# Fitting a nanobody to a Streptomyces phosphopantetheine-binding protein

The surface this nanobody covers is mostly helical, a patch of leucine and isoleucine side chains bordered by acidic residues and arginines. It belongs to a phosphopantetheine-binding protein from Streptomyces, and the sequence used may be just one domain. All structures and binding effects here are computed predictions, not experimental measurements.

Target sequence: MINASPVNHEPEQGVVMSQASAESSALERLLEVISDTLEMEVKDGSVSFLGLGGDSLAAIIVAETLREEGLIVEIGDIFSDMPLERVATALQAP

Starting nanobody: QVQLVESGGGLVQAGGTLKLSCAASGSISSIIIMAWYRQAPGKQRELVASISRSGRTFYADSVKGRFTISKDNAENTLYLRMNSLKPEDTAVYYCKAVERRGNGLVHYWGQGTQVTVSS

The predicted pose of the binder on its target:
Amino acid sequence: MINASPVNHEPEQGVVMSQASAESSALERLLEVISDTLEMEVKDGSVSFLGLGGDSLAAIIVAETLREEGLIVEIGDIFSDMPLERVATALQAP
Amino acid sequence: QVQLVESGGGLVQAGGTLKLSCAASGSISSIIIMAWYRQAPGKQRELVASISRSGRTFYADSVKGRFTISKDNAENTLYLRMNSLKPEDTAVYYCKAVERRGNGLVHYWGQGTQVTVSS
């Protein structure tokens, strides 16, 4: 009658990431590339590249990095005040 | 790891021409972009021109029409040809490379080469 179930092991520790949330989304990948390019941690898609202080070379690096992964974005969409979450909706496969 | 060595700097009269080189060595197959930056005394470092692995180029407005970036893939060398030089082009010029490593990027800088344009 004891030991109904070992409930404390898996659920709490598994919240860190589901397999669906671990798969790269366009926004998630855009933020990772921008973070690496600007050498800062960017988790908020509501900010803009210009608002983060990104310059034109940084935008070029981001666009070229994504292009090599098969994700097409215009440099002008990145190098702007457009929210990054909106930039992510403009990413296209070639 | 990537090593960048700039050369070709020097003193030149206004209106003159100079060609900078940046020899890249090491694990260069993963370089996705190379660029020239410059820094004048008392000013922030600024982008001059860049070229991607696929050959796409960008130029700062202050140098468009006067400067040409190019690369020689066989020699793994980046060039900057500077025409119609002006005193305001006086700066230390730095080569930059960006390497893709896995999902991330690694940034490399050269040591710089001095360009001085006299009036």

Numbering is sequential along each chain rather than by an antibody scheme. Initially, the binder's Y37, L47 and A35 meet target L57, while its I33 and V98 meet I61 and its F58 meets I60. Binder R53, R56 and R100 form salt bridges with target E68, E64 and E69, respectively. Each round mutates the binder and is compared with the parent sequence, the best design up to that point.

Round 1. I33Y+R100Q is predicted to destabilize the complex severely. In the parent, CDR1 residue I33 rests on target I61, and CDR3 residue R100 pairs with E69 and hydrogen-bonds to the T65 backbone. The variant has no reliable pose, so the added bulk and the lost charge both remain suspects.

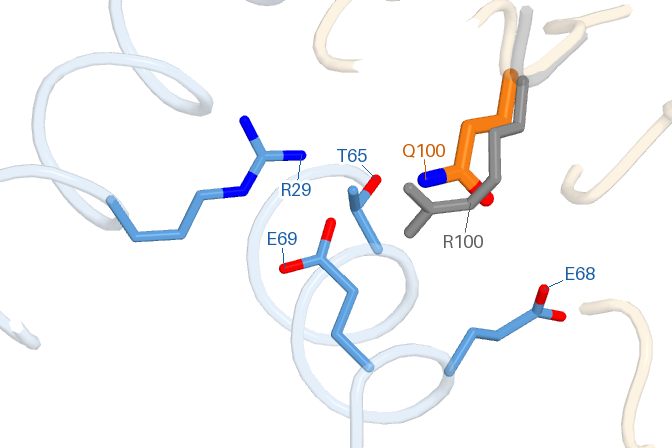
R100Q near target R29, T65, E68 and E69, overlaid on the earlier pose, with the old side chain gray, the new one orange and target residues blue. Only one of the repeated predictions is pictured each time, with dashes for its possible hydrogen bonds; some don't hold up in repeat predictions, and the text doesn't count them.

Round 2. G104Y, in CDR3, is favored by the calculation and joins the parent sequence. The glycine only grazes target D36, and the tyrosine makes no lasting contact. Elsewhere, binder S54 and R100 gain hydrogen bonds to E64 and T65, R100 moves away from the like-charged R29, and L105 reaches I61, although I32 loses its packing. Replacing a flexible glycine may help indirectly by reshaping the loop.

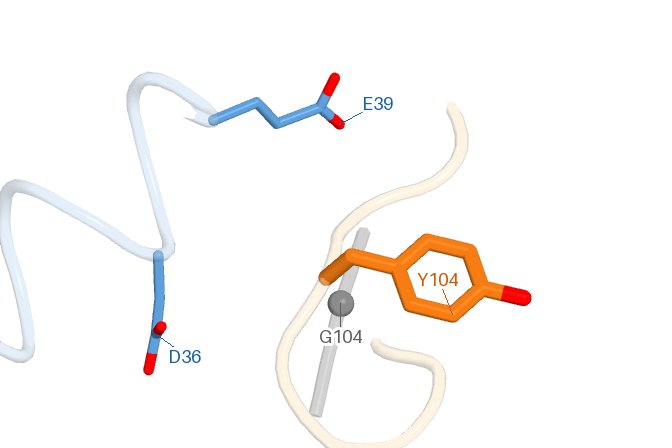
G104Y near target D36 and E39, with the old binder overlaid on the new pose.

Round 3. With S52A+L105F, predicted affinity increases, and both mutations are kept. Alanine in CDR2 lies against target E64, as serine did. In CDR3, the broader phenylalanine retains the leucine's contacts with T37 and I61 and adds D36. Binder R100 also trades its T65 hydrogen bond for a salt bridge with E69. Fuller packing is a plausible explanation, but neither mutation is tested alone.

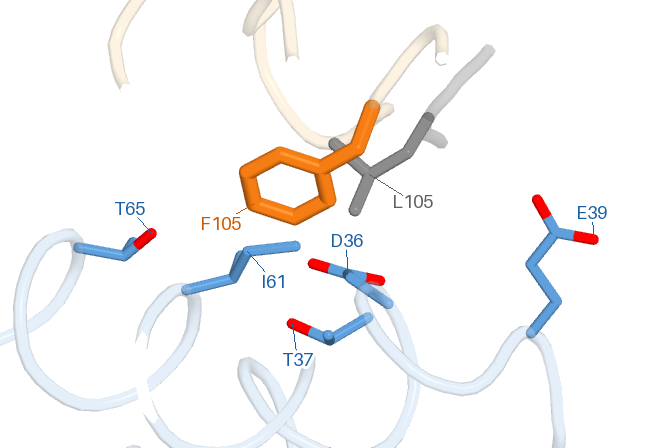
L105F beside target D36, T37, E39, I61 and T65.

Round 4. R53I+S54T+V98Y sharply reduces predicted binding. The parent uses R53 to pair with target E68, S54 to hydrogen-bond to E64 and V98 to cover I61. No dependable pose emerges for the variant. It may suffer from losing the CDR2 charge, crowding I61 with a tyrosine, or both.

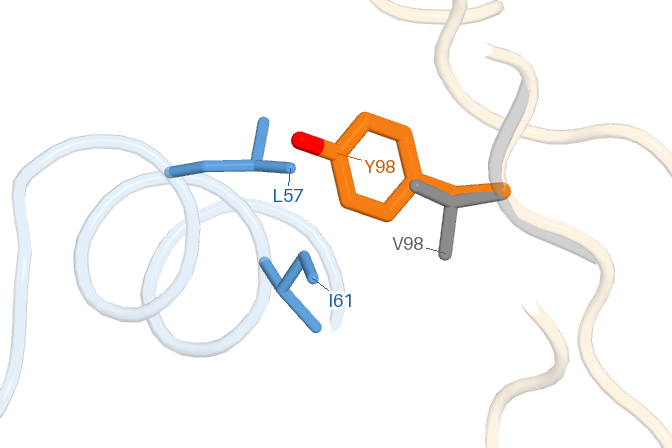
V98Y near target L57 and I61, overlaid on the earlier pose.

Round 5. The calculation strongly disfavors I33Y+R53V. Binder I33 sits against target I60 and I61 in the parent, and valine cannot reproduce the R53 salt bridge to E68. As in round 1, the model cannot place a Y33 variant with confidence. This suggests limited room there, though both variants also lose an arginine.

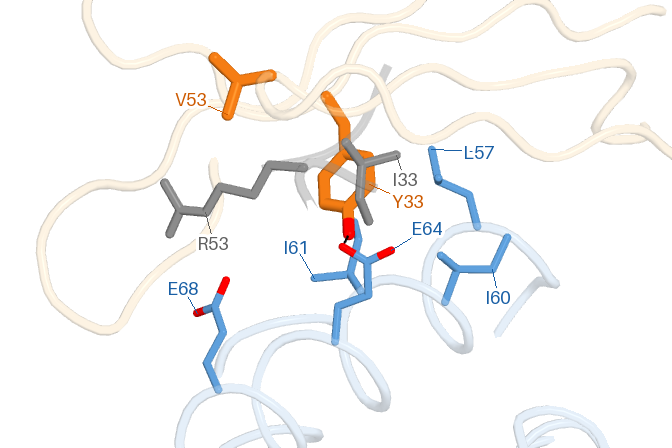
I33Y+R53V near target L57, I60, I61, E64 and E68.

Round 6. On I33T alone, the modelled interface deteriorates markedly. Threonine keeps target I61 but loses I60, and new packing of binder I32 against E64 and T65 does not compensate. A likely cost is the hydroxyl group, which finds no hydrogen-bond partner among these hydrocarbon side chains.

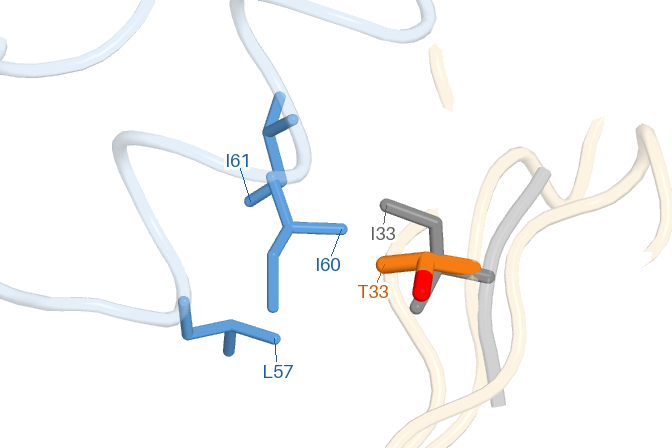
I33T beside target L57, I60 and I61.

Round 7. A52R is predicted to destabilize the complex greatly. Where alanine lay against target E64, arginine pairs with D36, hydrogen-bonds to T37 and touches I61, with the binder now in a different pose. The long side chain probably does not fit the original arrangement, so its attractive new contacts come at the expense of that fit.

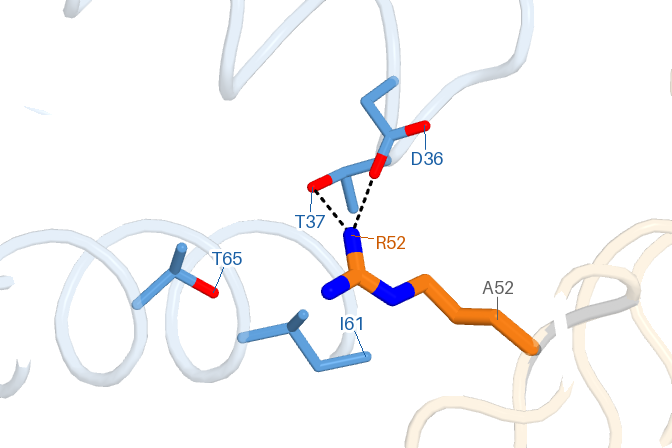
A52R near target D36, T37, I61 and T65, with the old binder overlaid on the new pose.

Round 8. I33V leaves predicted binding essentially unchanged, and the parent stays. Valine holds target I60 and releases I61, while binder I32 settles against E64, T65 and E68. Valine and threonine have nearly the same shape, so the contrast with round 6 suggests that being nonpolar matters more here than the full length of isoleucine.

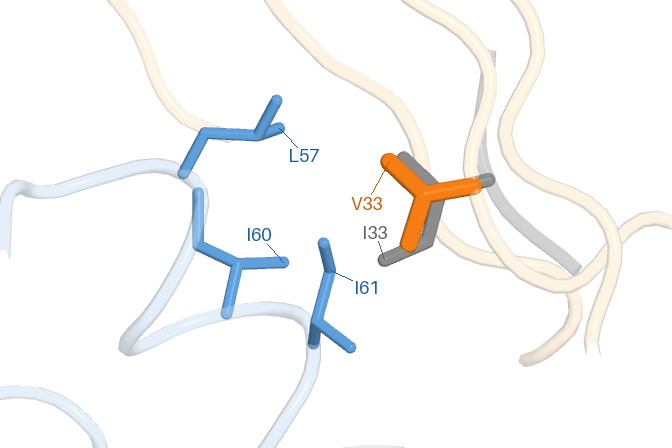
I33V beside target L57, I60 and I61.

Round 9. For R56A+R100K+H107M, predicted affinity decreases. Alanine gives up the R56 salt bridge with target E64, along with an unfavorable approach to R67. Lysine merely brushes T65, whereas R100 paired with E68 and E69. In CDR3, methionine reaches L57 where histidine skimmed I61, but binder F105 loses D36. The missing salt bridges probably outweigh the gains.

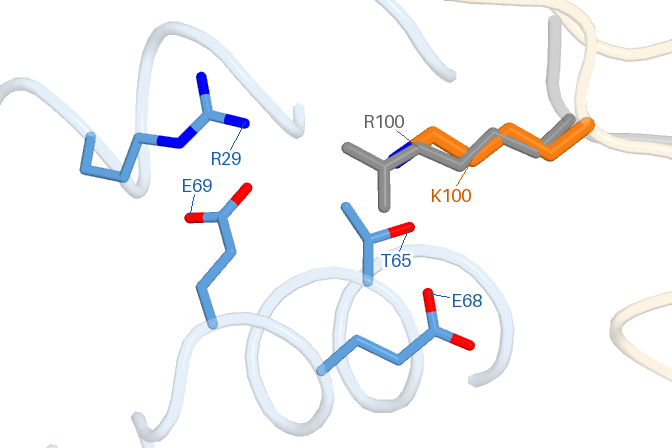
R100K near target R29, T65, E68 and E69.

Round 10. K96Y+R100K is disfavored by the calculation. In CDR3, tyrosine lies on target L57 just as K96 did, while K100 again misses E68 and E69. Lysine retains the charge but lacks arginine's broad guanidinium group, which can span neighboring carboxylates. That is a likely shared weakness of rounds 9 and 10, although neither isolates it.

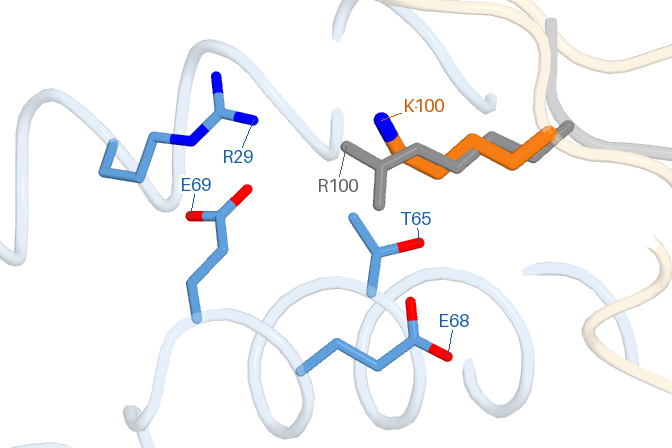
R100K shown with target R29, T65, E68 and E69.

Round 11. The modelled interface deteriorates badly with R53F+F58I+V98I. Phenylalanine at 53 forfeits the salt bridge to target E68 and hardly reaches E64. Isoleucine at 58 leaves I60 for S56 and I75, while I98 adds L57 to its I61 contact. Other CDR2 residues gain contacts, but these apparently cannot replace the ion pair and the ring on I60.

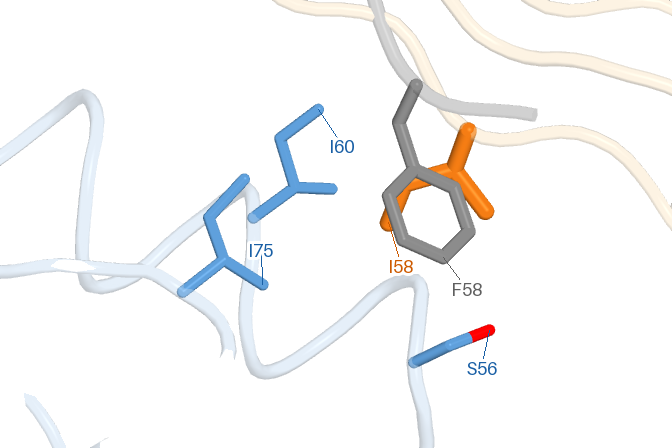
F58I near target S56, I60 and I75.

Round 12. I32S+A52N+F105D brings a large drop in predicted affinity. In the parent, I32 lightly touches the target, A52 rests on E64, and F105 covers D36, T37 and I61. The variant cannot be placed reliably. All the replacements are polar, and an aspartate beside target D36 could be repelled, but their separate effects are unknown.

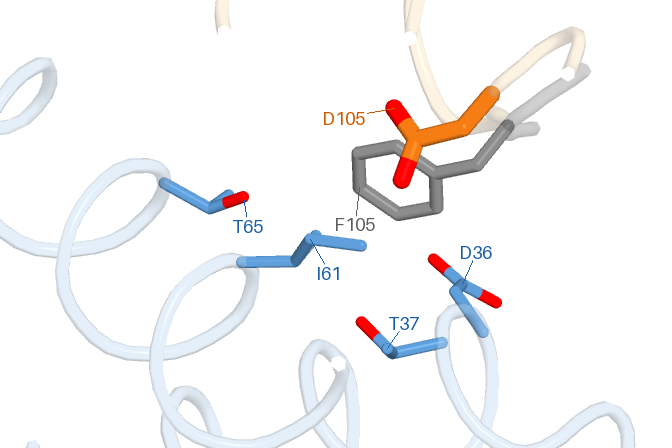
F105D near target D36, T37, I61 and T65.

Round 13. With I32F+R53F+R56Q, predicted binding is about the same, so the parent is retained. F32 lies against target E64 and E68 more fully than isoleucine did. F53 and Q56 abandon the salt bridges to those glutamates, and binder R100 and F105 lose E69 and D36. New packing and relief of repulsion from target R67 may offset these losses. The CDR2 arginines therefore appear replaceable in some settings.

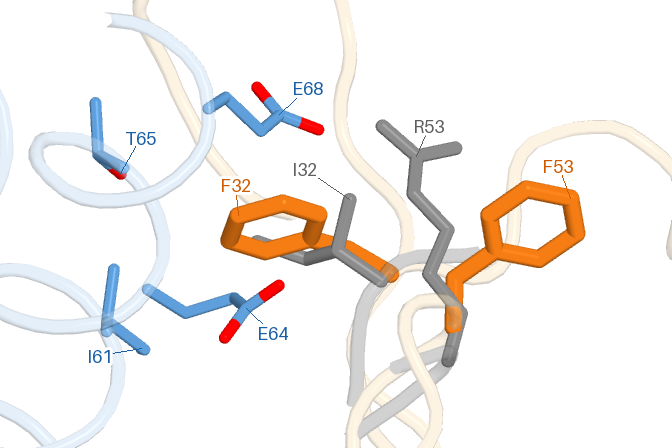
I32F+R53F near target I61, E64, T65 and E68.

Round 14. S50W, in CDR2, reduces predicted binding. Serine scarcely meets target I60, whereas tryptophan presses against I60, E64 and I75. The added contacts do not explain the decline, though so large a ring may crowd the interface.

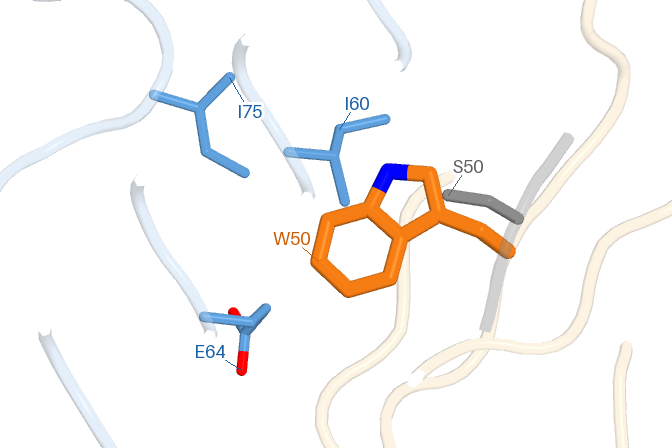
S50W beside target I60, E64 and I75.

Round 15. I33Q+S50K+K96R is heavily disfavored by the calculation. The binder adopts another pose, in which Q33 leaves target I60 and I61 and only skims T65. K50 pairs with E68 and E69, and R96 exchanges L57 for E68. These salt bridges seem a poor substitute for covering the hydrophobic patch.

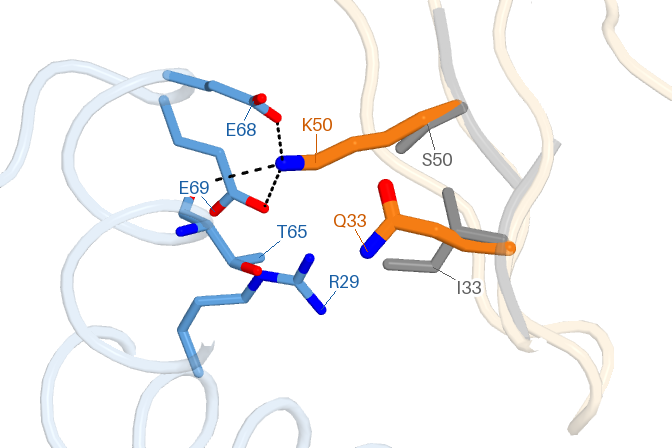
S50K+I33Q near target R29, T65, E68 and E69, with the old binder overlaid on the new pose.

Round 16. I33V+A52V+H107R is predicted to stabilize the complex and becomes the parent sequence. V33 covers target L57 and I61 in place of I60 and I61, V52 stays against E64, and binder I32 packs more fully. Where histidine only brushed I61, R107 forms a salt bridge with loop residue E39 and a hydrogen bond to the T37 backbone. Since I33V alone was neutral, the gain probably involves R107, V52 or the combination.

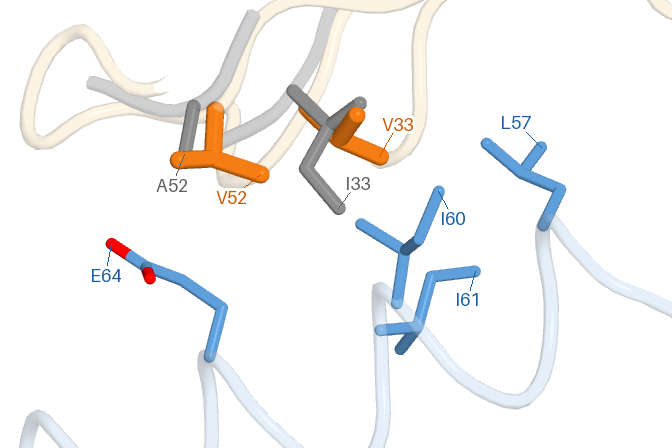
I33V+A52V beside target L57, I60, I61 and E64.

Round 17. Predicted affinity falls with S54N+F58H. Asparagine loses the hydrogen bonds that S54 makes to target E64 and only grazes E64 and R67. Histidine retains the phenylalanine's contacts with I60 and I75, but offers them a smaller, more polar ring. Either mutation could be responsible.

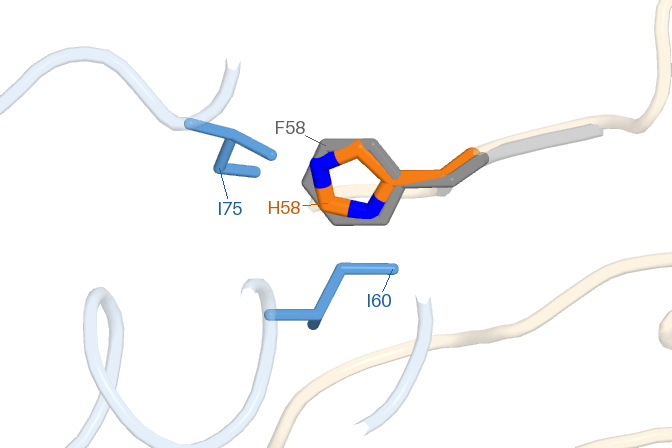
F58H beside target I60 and I75.

Round 18. S50G is predicted to destabilize the complex. Serine's light contacts with target L57 and I60 disappear, which explains little by itself. Glycine may leave a gap or loosen the backbone. Together with round 14, this suggests a preference for a small side chain at 50.

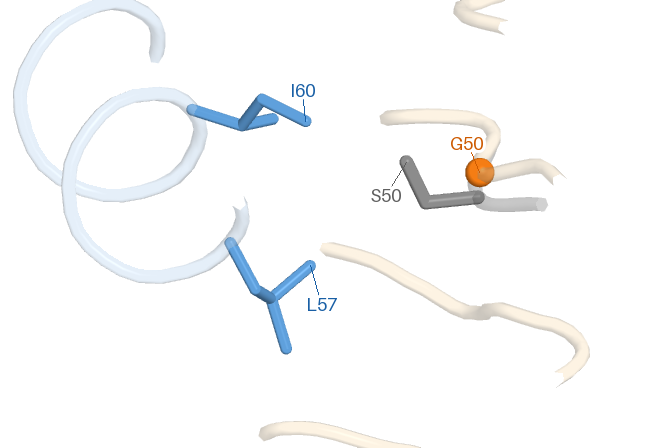
S50G near target L57 and I60.

The best design overall comes from round 16. It carries I33V+A52V+G104Y+L105F+H107R, has a confidently modelled interface and is predicted to bind far better than the starting nanobody.

Final nanobody: QVQLVESGGGLVQAGGTLKLSCAASGSISSIIVMAWYRQAPGKQRELVASIVRSGRTFYADSVKGRFTISKDNAENTLYLRMNSLKPEDTAVYYCKAVERRGNYFVRYWGQGTQVTVSS

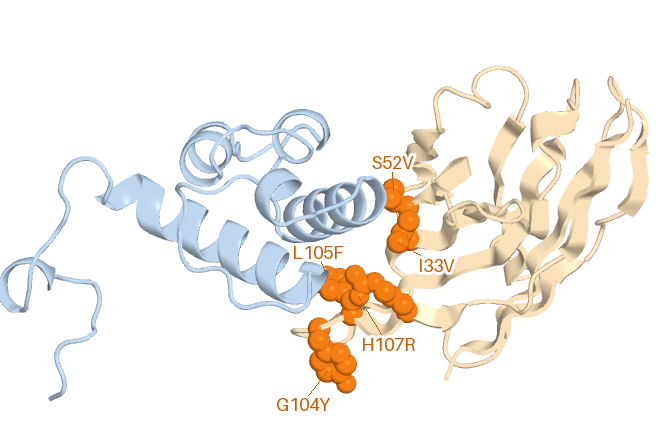
The final complex, with the target pale blue, the binder pale orange and side chains that differ from the start as orange spheres.

For this target, the predictions favor nonpolar cover over L57, I60 and I61. Binder position 33 does best with valine or isoleucine, supported by Y37, L47 and V98. Phenylalanine at 58 covers target I60 and I75, and another at 105 spans D36, T37 and I61. Position 50 suits serine and 52 a compact side chain such as alanine or valine, while tyrosine at 104 appears to help indirectly.

Around the acidic border, the favored design uses R100 for target E68 and E69, R107 for E39, and S54 to hydrogen-bond to E64. R53 and R56 add salt bridges but seem less essential. The predictions argue against a polar residue at 33, tryptophan or glycine at 50, and arginine at 52. With less certainty, because they appear only in combinations, they also discourage tyrosine at 33, lysine at 100 and aspartate at 105. New salt bridges are favored only where the binder keeps its pose over the hydrophobic patch.